# Nanobody substitutions at the interface with a pyrimidine/purine nucleoside phosphorylase

The target was a bacterial pyrimidine/purine nucleoside phosphorylase.

Target sequence: MEVSQFDNVSVVKKANLYFDGKCVSHTVLFPDGTRKTLGVIFPAALTFNTGAPEIMEINAGTCRVRLAGSEDWQTYGAGQQFSVPGNSSFDIEVQETLDYVCHFA

Starting nanobody (VHH), numbered sequentially along the chain: QVQLVESGGGVVQPGRSLRLSCAASGFLSDVHWMGWYRQAPGKQRELVASIFVSTGSKNYADSVKGRFTISRDNSKNTMYLQMNSLKPEDTAVYYCATLSERGGEFYRYWGQGTQVTVSS

Predicted complex (target, then binder):
Amino acid sequence: MEVSQFDNVSVVKKANLYFDGKCVSHTVLFPDGTRKTLGVIFPAALTFNTGAPEIMEINAGTCRVRLAGSEDWQTYGAGQQFSVPGNSSFDIEVQETLDYVCHFA
Amino acid sequence: QVQLVESGGGVVQPGRSLRLSCAASGFLSDVHWMGWYRQAPGKQRELVASIFVSTGSKNYADSVKGRFTISRDNSKNTMYLQMNSLKPEDTAVYYCATLSERGGEFYRYWGQGTQVTVSS
């Protein structure tokens, strides 16, 4: 199994806190000027808004997601990912604490 | 917010040097990363060199390694790109850019660009 780590990056020390701490992340800056967040979402039902398009890569945990404009829920767990359009939103229900990487387009 | 103004571009012969400057103003304590991009006619904008503000760690595109040097002068809030041994393929508009944080949100700011032309 490939080792999942980021090398030669800068990590912003101040945590990003959402929904009274139900979602916590840190921003990671890359030498090419891009950024990602590493985060955790505890069991909860939440709605997130997007500015830039996002890809949510799930490292651990279980959730189901409904994108804006859809009635359908999709279930995601470790090793899976989902994409969210920019200037949009998604509903997420976390069943088991989610460990994720958010990629910004 | 951060405001960026580039200077130092011009027309030079191959093998010569130029030094670009990027003067930054505004909320400079919110700037995490600074870089130089370039865009030649008909090509996509590409990263040339960058620096992490907190550590001073630098990164270079392979095409410029050993020829270009990025640096900062915190006392003047200025970033530089020293361009040595210039080649015709270095001809481009050079842009200074930052990645800045405000209220937990990240923003990329761009300068207006400065033209560098390398021709015999």

All structures and outcomes below came from computational prediction and assessment of the interface, and none was measured.

## CDR3 and CDR2 side chains

Arg108→Lys, in the binder's CDR3, lowered predicted binding relative to the starting design, which remained the reference. Both side chains are long and positively charged, but neither design could be placed reliably on the target, so contacts could not explain the difference.

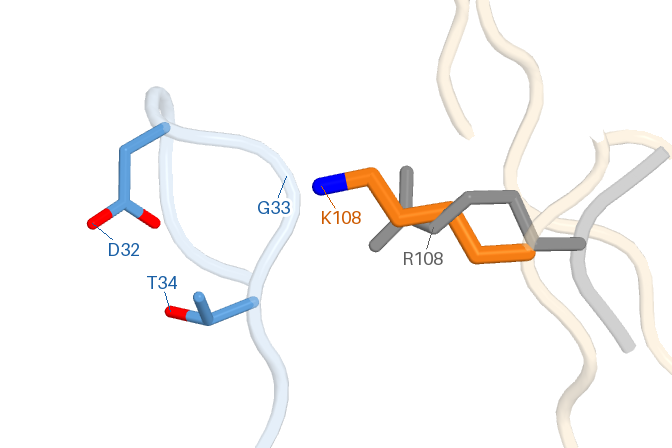
Arg108→Lys near target Asp32, Gly33 and Thr34, with the old side chain in gray, the new one in orange and target residues in blue. The close-ups each come from a single predicted structure, whose polar contacts are dashed; only those that persist from model to model count as bonds in the text.

Ser57→Arg, in CDR2, was flagged for a large predicted gain in affinity and became the reference. The binder now adopted a defined pose, in which Arg57 hydrogen-bonded to Asn8 in a target loop. Arginine's length probably let it reach a polar partner that serine could not.

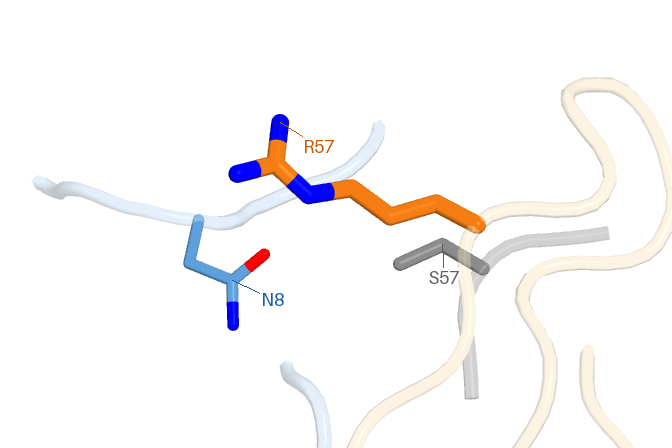
Ser57→Arg beside target Asn8.

Judged against the new reference, the Arg57→Pro mutant had a far looser predicted hold and was set aside. The model no longer settled on a binding mode. Proline cannot donate a hydrogen bond to target Asn8, and its ring may also have constrained CDR2 unfavorably.

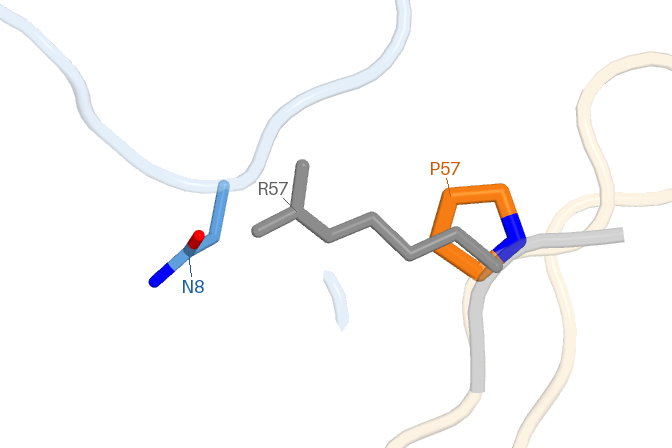
Arg57→Pro beside target Asn8.

For this binder, Phe52→Trp in CDR2 was predicted to hinder binding and was not kept. Phe52 had rested against target Val9, Ser10, Leu29, Phe30 and Pro31, whereas the mutant's placement was uncertain. This largely nonpolar patch may have suited a phenyl ring better than the bulkier indole.

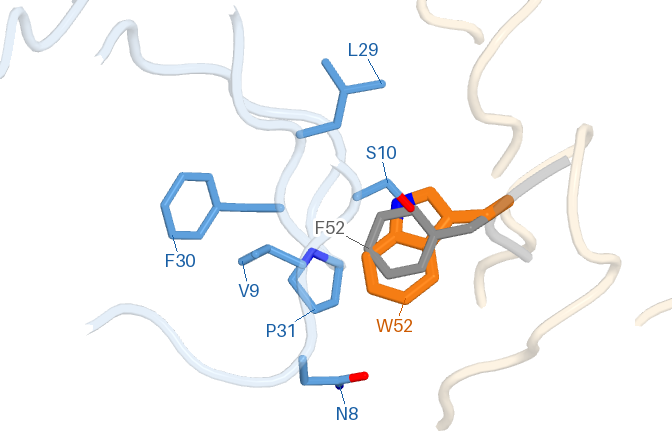
Phe52→Trp among target Val9, Ser10, Leu29, Phe30 and Pro31.

With Phe52→His + Arg57→Thr, computed binding fell sharply, and the reference stood. No dependable complex emerged. Histidine put a more polar ring where Phe52 had met the target's nonpolar patch, and threonine was probably too short to reach target Asn8, although their separate contributions were unresolved.

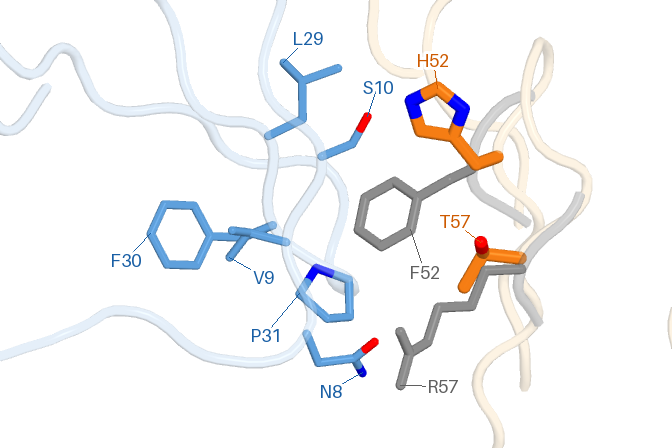
Phe52→His + Arg57→Thr, overlaid on the reference pose, with target Asn8 to Ser10 and Leu29 to Pro31.

## Positions across the three CDRs

Thr55→Gly + Phe106→Trp registered a predicted affinity gain, and both substitutions were carried forward. In CDR3, Phe106 had contacted target Thr27 and Arg35; Trp106 kept both and added Val12 and Leu29, plausibly covering more nonpolar surface on the target's strands. CDR2 position 55 made no consistent contact before or after. Glycine could still have altered the loop's conformation, so the gain belonged to the pair.

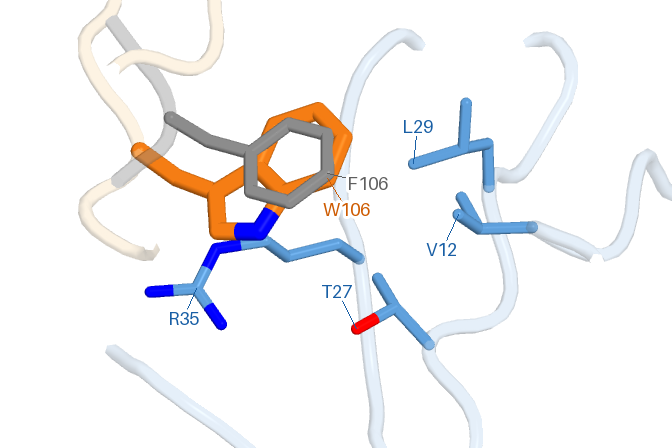
Phe106→Trp against target Val12, Thr27, Leu29 and Arg35.

The modelled hold of the Leu28→Ile mutant was about as firm as that of the reference, and leucine was retained. Neither isomer at this CDR1 position engaged the target persistently, consistent with the neutral result.

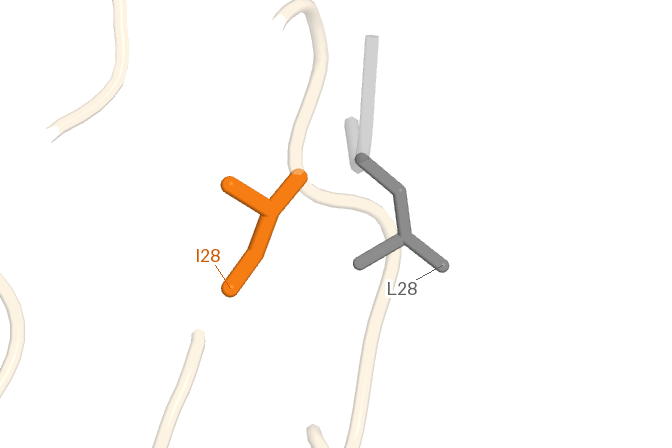
Leu28→Ile, with the earlier binder overlaid on the new pose and no target residue near enough to draw.

Ser50→Gly + Trp106→Arg severely hindered predicted binding and was discarded. In the reference, CDR2 Ser50 hydrogen-bonded to the backbone of target Pro31, while Trp106 lay across the target's strands; the mutant had no well-defined orientation. Glycine removed a hydroxyl, and arginine introduced a positive charge where the indole had met target Arg35. Either could have been costly.

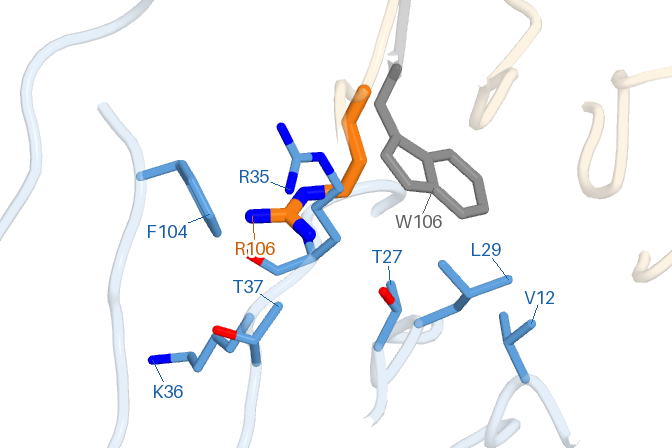
Trp106→Arg, overlaid on the reference pose, with target residues including Val12, Thr27, Leu29 and Arg35.

Predicted binding dropped steeply with Phe52→Ala, so phenylalanine stayed. In place of the ring's broad contact, alanine only grazed target Ser10. A hydrogen bond that binder Arg57 made to the backbone of target Val9 in the reference also disappeared. Together with the tryptophan result, this suggested that the site needed a side chain of about phenylalanine's size, which may also have steadied neighboring contacts.

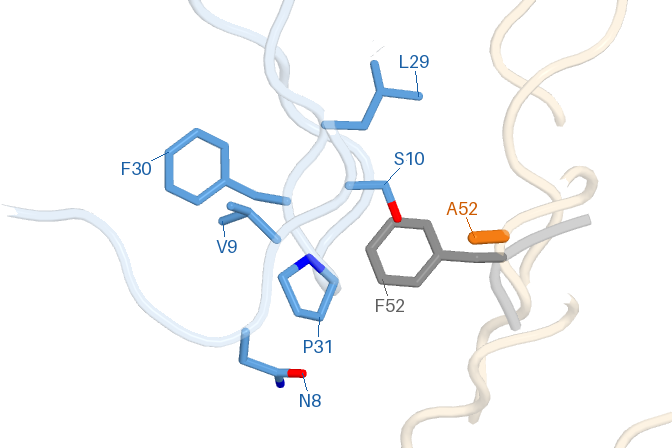
Phe52→Ala among target Val9, Ser10, Leu29, Phe30 and Pro31.

Arg108→Ser was flagged for a computed gain in affinity and entered the reference. Arg108 had touched target Gly33 and hydrogen-bonded to its backbone, whereas Ser108 made no lasting contact, so the contacts did not explain the improvement. Accommodating a long, charged side chain here may have cost more than the bond returned, a burden that lysine would also have carried.

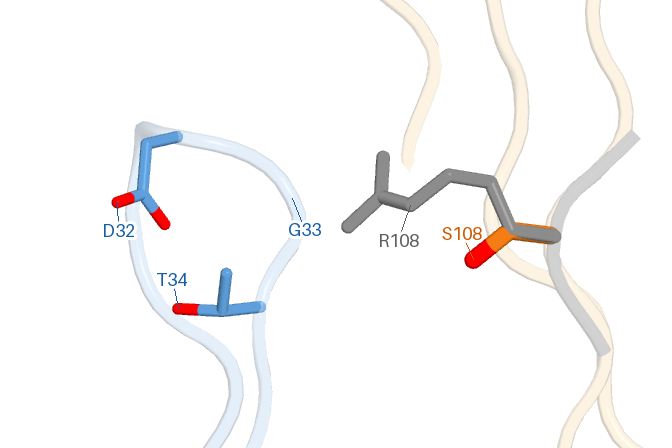
Arg108→Ser near target Asp32, Gly33 and Thr34.

Compared with this reference, Arg57→Tyr + Trp106→Asn gave a much looser modelled grip and was not adopted. The binder could no longer be positioned with confidence. Tyrosine may have failed to reproduce arginine's hydrogen bonds to target Asn8 and Val9, while the small, polar asparagine offered little to replace the indole against target Val12 and Leu29.

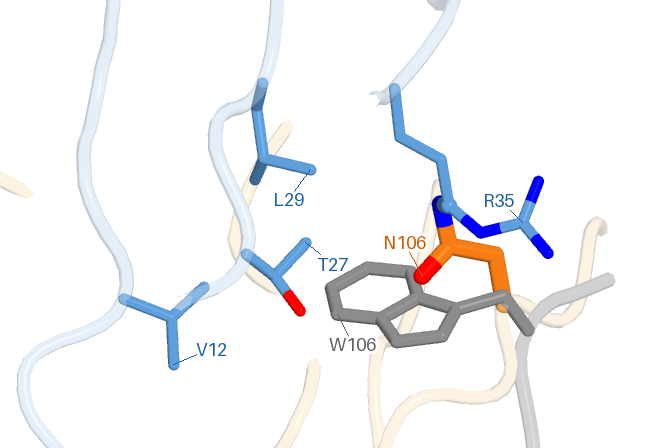
Trp106→Asn with target Val12, Thr27, Leu29 and Arg35.

## Around target Pro31

Trp33→His, in CDR1, was essentially binding-neutral in the prediction, and tryptophan was kept. Both residues hydrogen-bonded to the backbone of target Pro31 and lay against Pro31 and Gly33. Histidine gave up the contact with target Asp32, but binder framework residue Tyr37 gained packing there. The preserved bond and this compensation may explain why a smaller ring was tolerated.

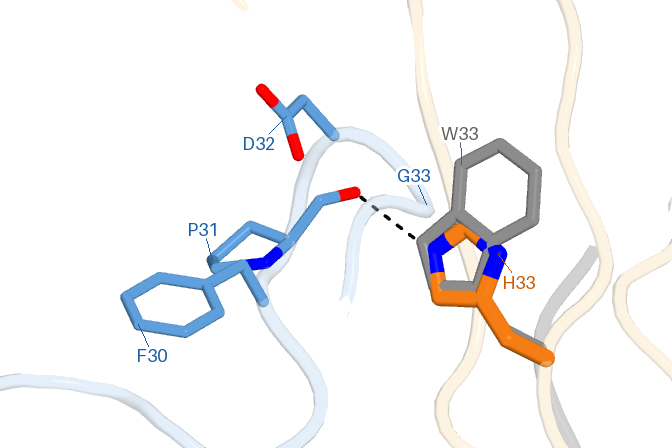
Trp33→His beside target Phe30, Pro31, Asp32 and Gly33.

Computed binding went down with Asn59→Ile in CDR2, leaving the reference unchanged. Isoleucine preserved the contact with target Pro31 but lost the hydrogen bond to target Asn8. Binder Arg57 gained packing against Asn8, which apparently did not make up for the missing polar interaction.

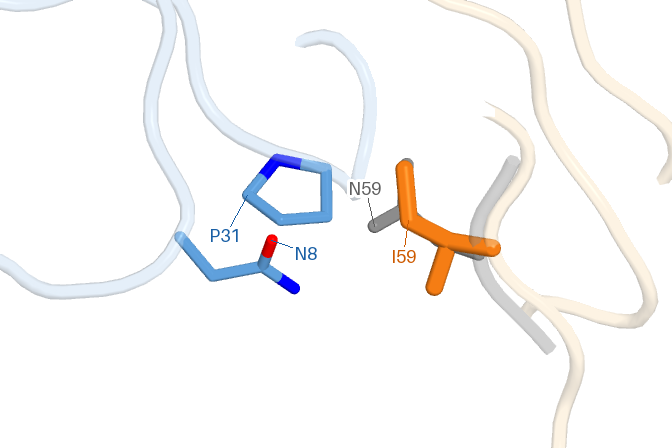
Asn59→Ile with target Asn8 and Pro31.

Ser50→Tyr + Phe52→Trp registered a large predicted affinity loss and was dropped. Both original residues had contacted target Pro31, Ser50 through a hydrogen bond to its backbone and Phe52 through packing, and the mutant yielded no reliable arrangement. Enlarging two nearby side chains probably crowded this site. Phe52→Trp had been unfavorable alone, but in an earlier reference, so tyrosine's share remained uncertain.

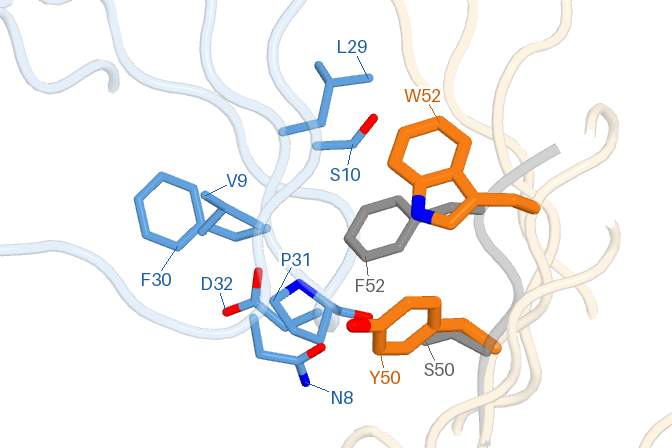
Ser50→Tyr + Phe52→Trp, overlaid on the reference pose, with target Asn8 to Ser10 and Leu29 to Asp32.

Relative to the reference, the Asn59→Leu + Trp106→Gln mutant was expected to hold the target far more loosely and was not retained. Its binding mode was unresolved. Leucine, like isoleucine, lacked a group to hydrogen-bond with target Asn8, and glutamine lacked the flat aromatic face that had covered the target's strands. Both losses could have contributed.

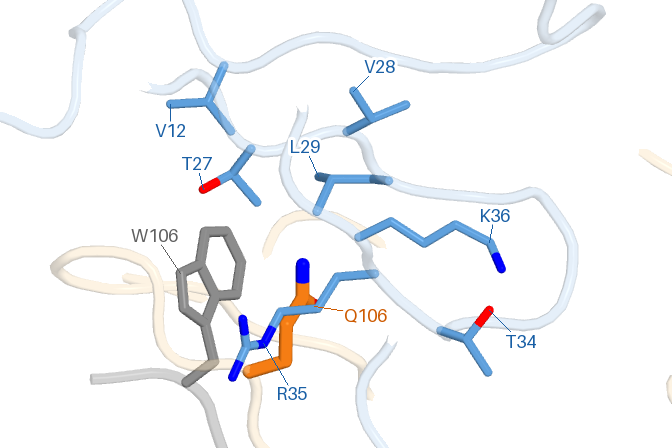
Trp106→Gln, overlaid on the reference pose, with target residues including Val12, Thr27, Leu29 and Arg35.

## CDR2 position 54 and CDR1 position 32

For this binder, Ser54→Ala was predicted to be roughly neutral, and serine remained. Neither residue had a stable contact with the target, suggesting that the hydroxyl mattered little to the interface.

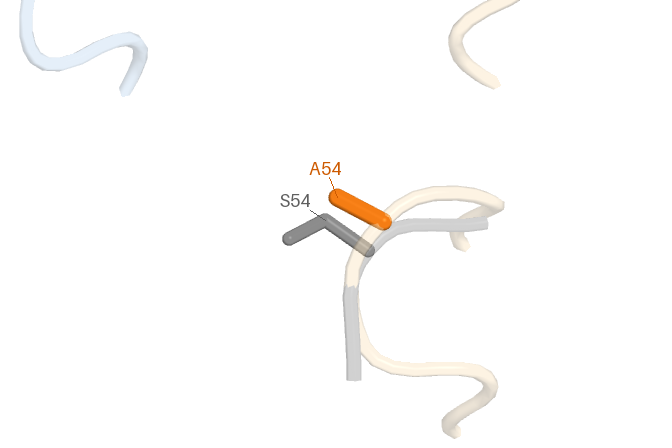
Ser54→Ala, with no target residue near enough to draw.

Predicted binding stayed about level with His32→Tyr, which was not carried forward. His32 touched target Leu29, and tyrosine reached target Val12 as well. The added contact brought no evident advantage, so a wider footprint alone was not enough to improve the design.

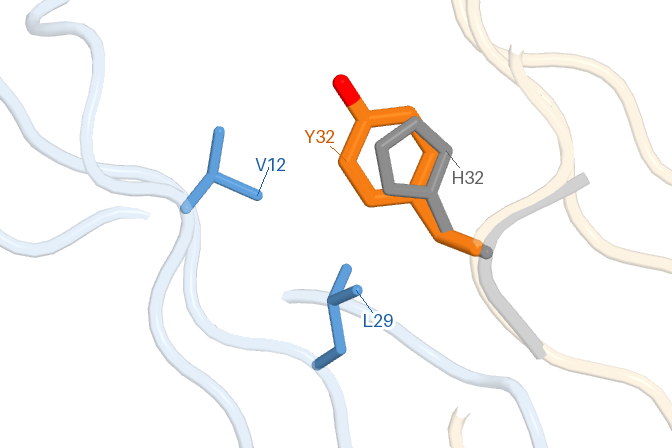
His32→Tyr beside target Val12 and Leu29.

## The interface as a whole

The best design carried Thr55→Gly + Ser57→Arg + Phe106→Trp + Arg108→Ser. It ranked far above the starting design in predicted binding, and its interface was modelled with moderate confidence.

Final sequence: QVQLVESGGGVVQPGRSLRLSCAASGFLSDVHWMGWYRQAPGKQRELVASIFVSGGRKNYADSVKGRFTISRDNSKNTMYLQMNSLKPEDTAVYYCATLSERGGEWYSYWGQGTQVTVSS

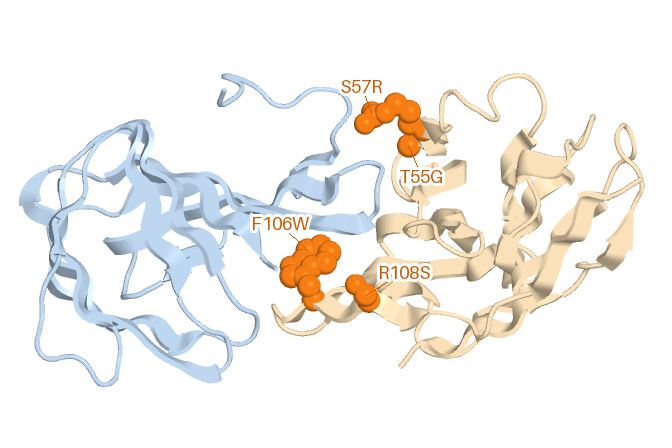
The final complex, with the target in pale blue, the binder in pale orange and side chains that differ from the start as orange spheres.

The predictions favored aromatic packing flanked by hydrogen bonds to the target's loops. In CDR2, they favored phenylalanine at 52 against target Val9, Ser10 and Leu29 to Pro31, arginine at 57 to reach target Asn8 and the Val9 backbone, and asparagine at 59 to bond with Asn8. Single substitutions supported each of these. A broad aromatic at binder position 106, covering target Val12, Thr27, Leu29 and Arg35, and a small hydrogen-bonding residue at 50, facing the target Pro31 backbone, also appeared preferable, although both were varied only in pairs.

Binder position 33 accepted either tryptophan or histidine, rings able to hydrogen-bond to the target Pro31 backbone, and position 32 accepted histidine or tyrosine against target Leu29. Framework Tyr37 and Leu47 contacted target Asp32 but were never varied. Serine was preferred to a long cationic side chain at binder position 108, while conservative changes at 28 and 54 made little difference. The predictions argued against enlarging or truncating Phe52, placing proline at 57, making 59 aliphatic, and combinations that replaced Ser50 or exchanged Trp106 for a polar or charged residue.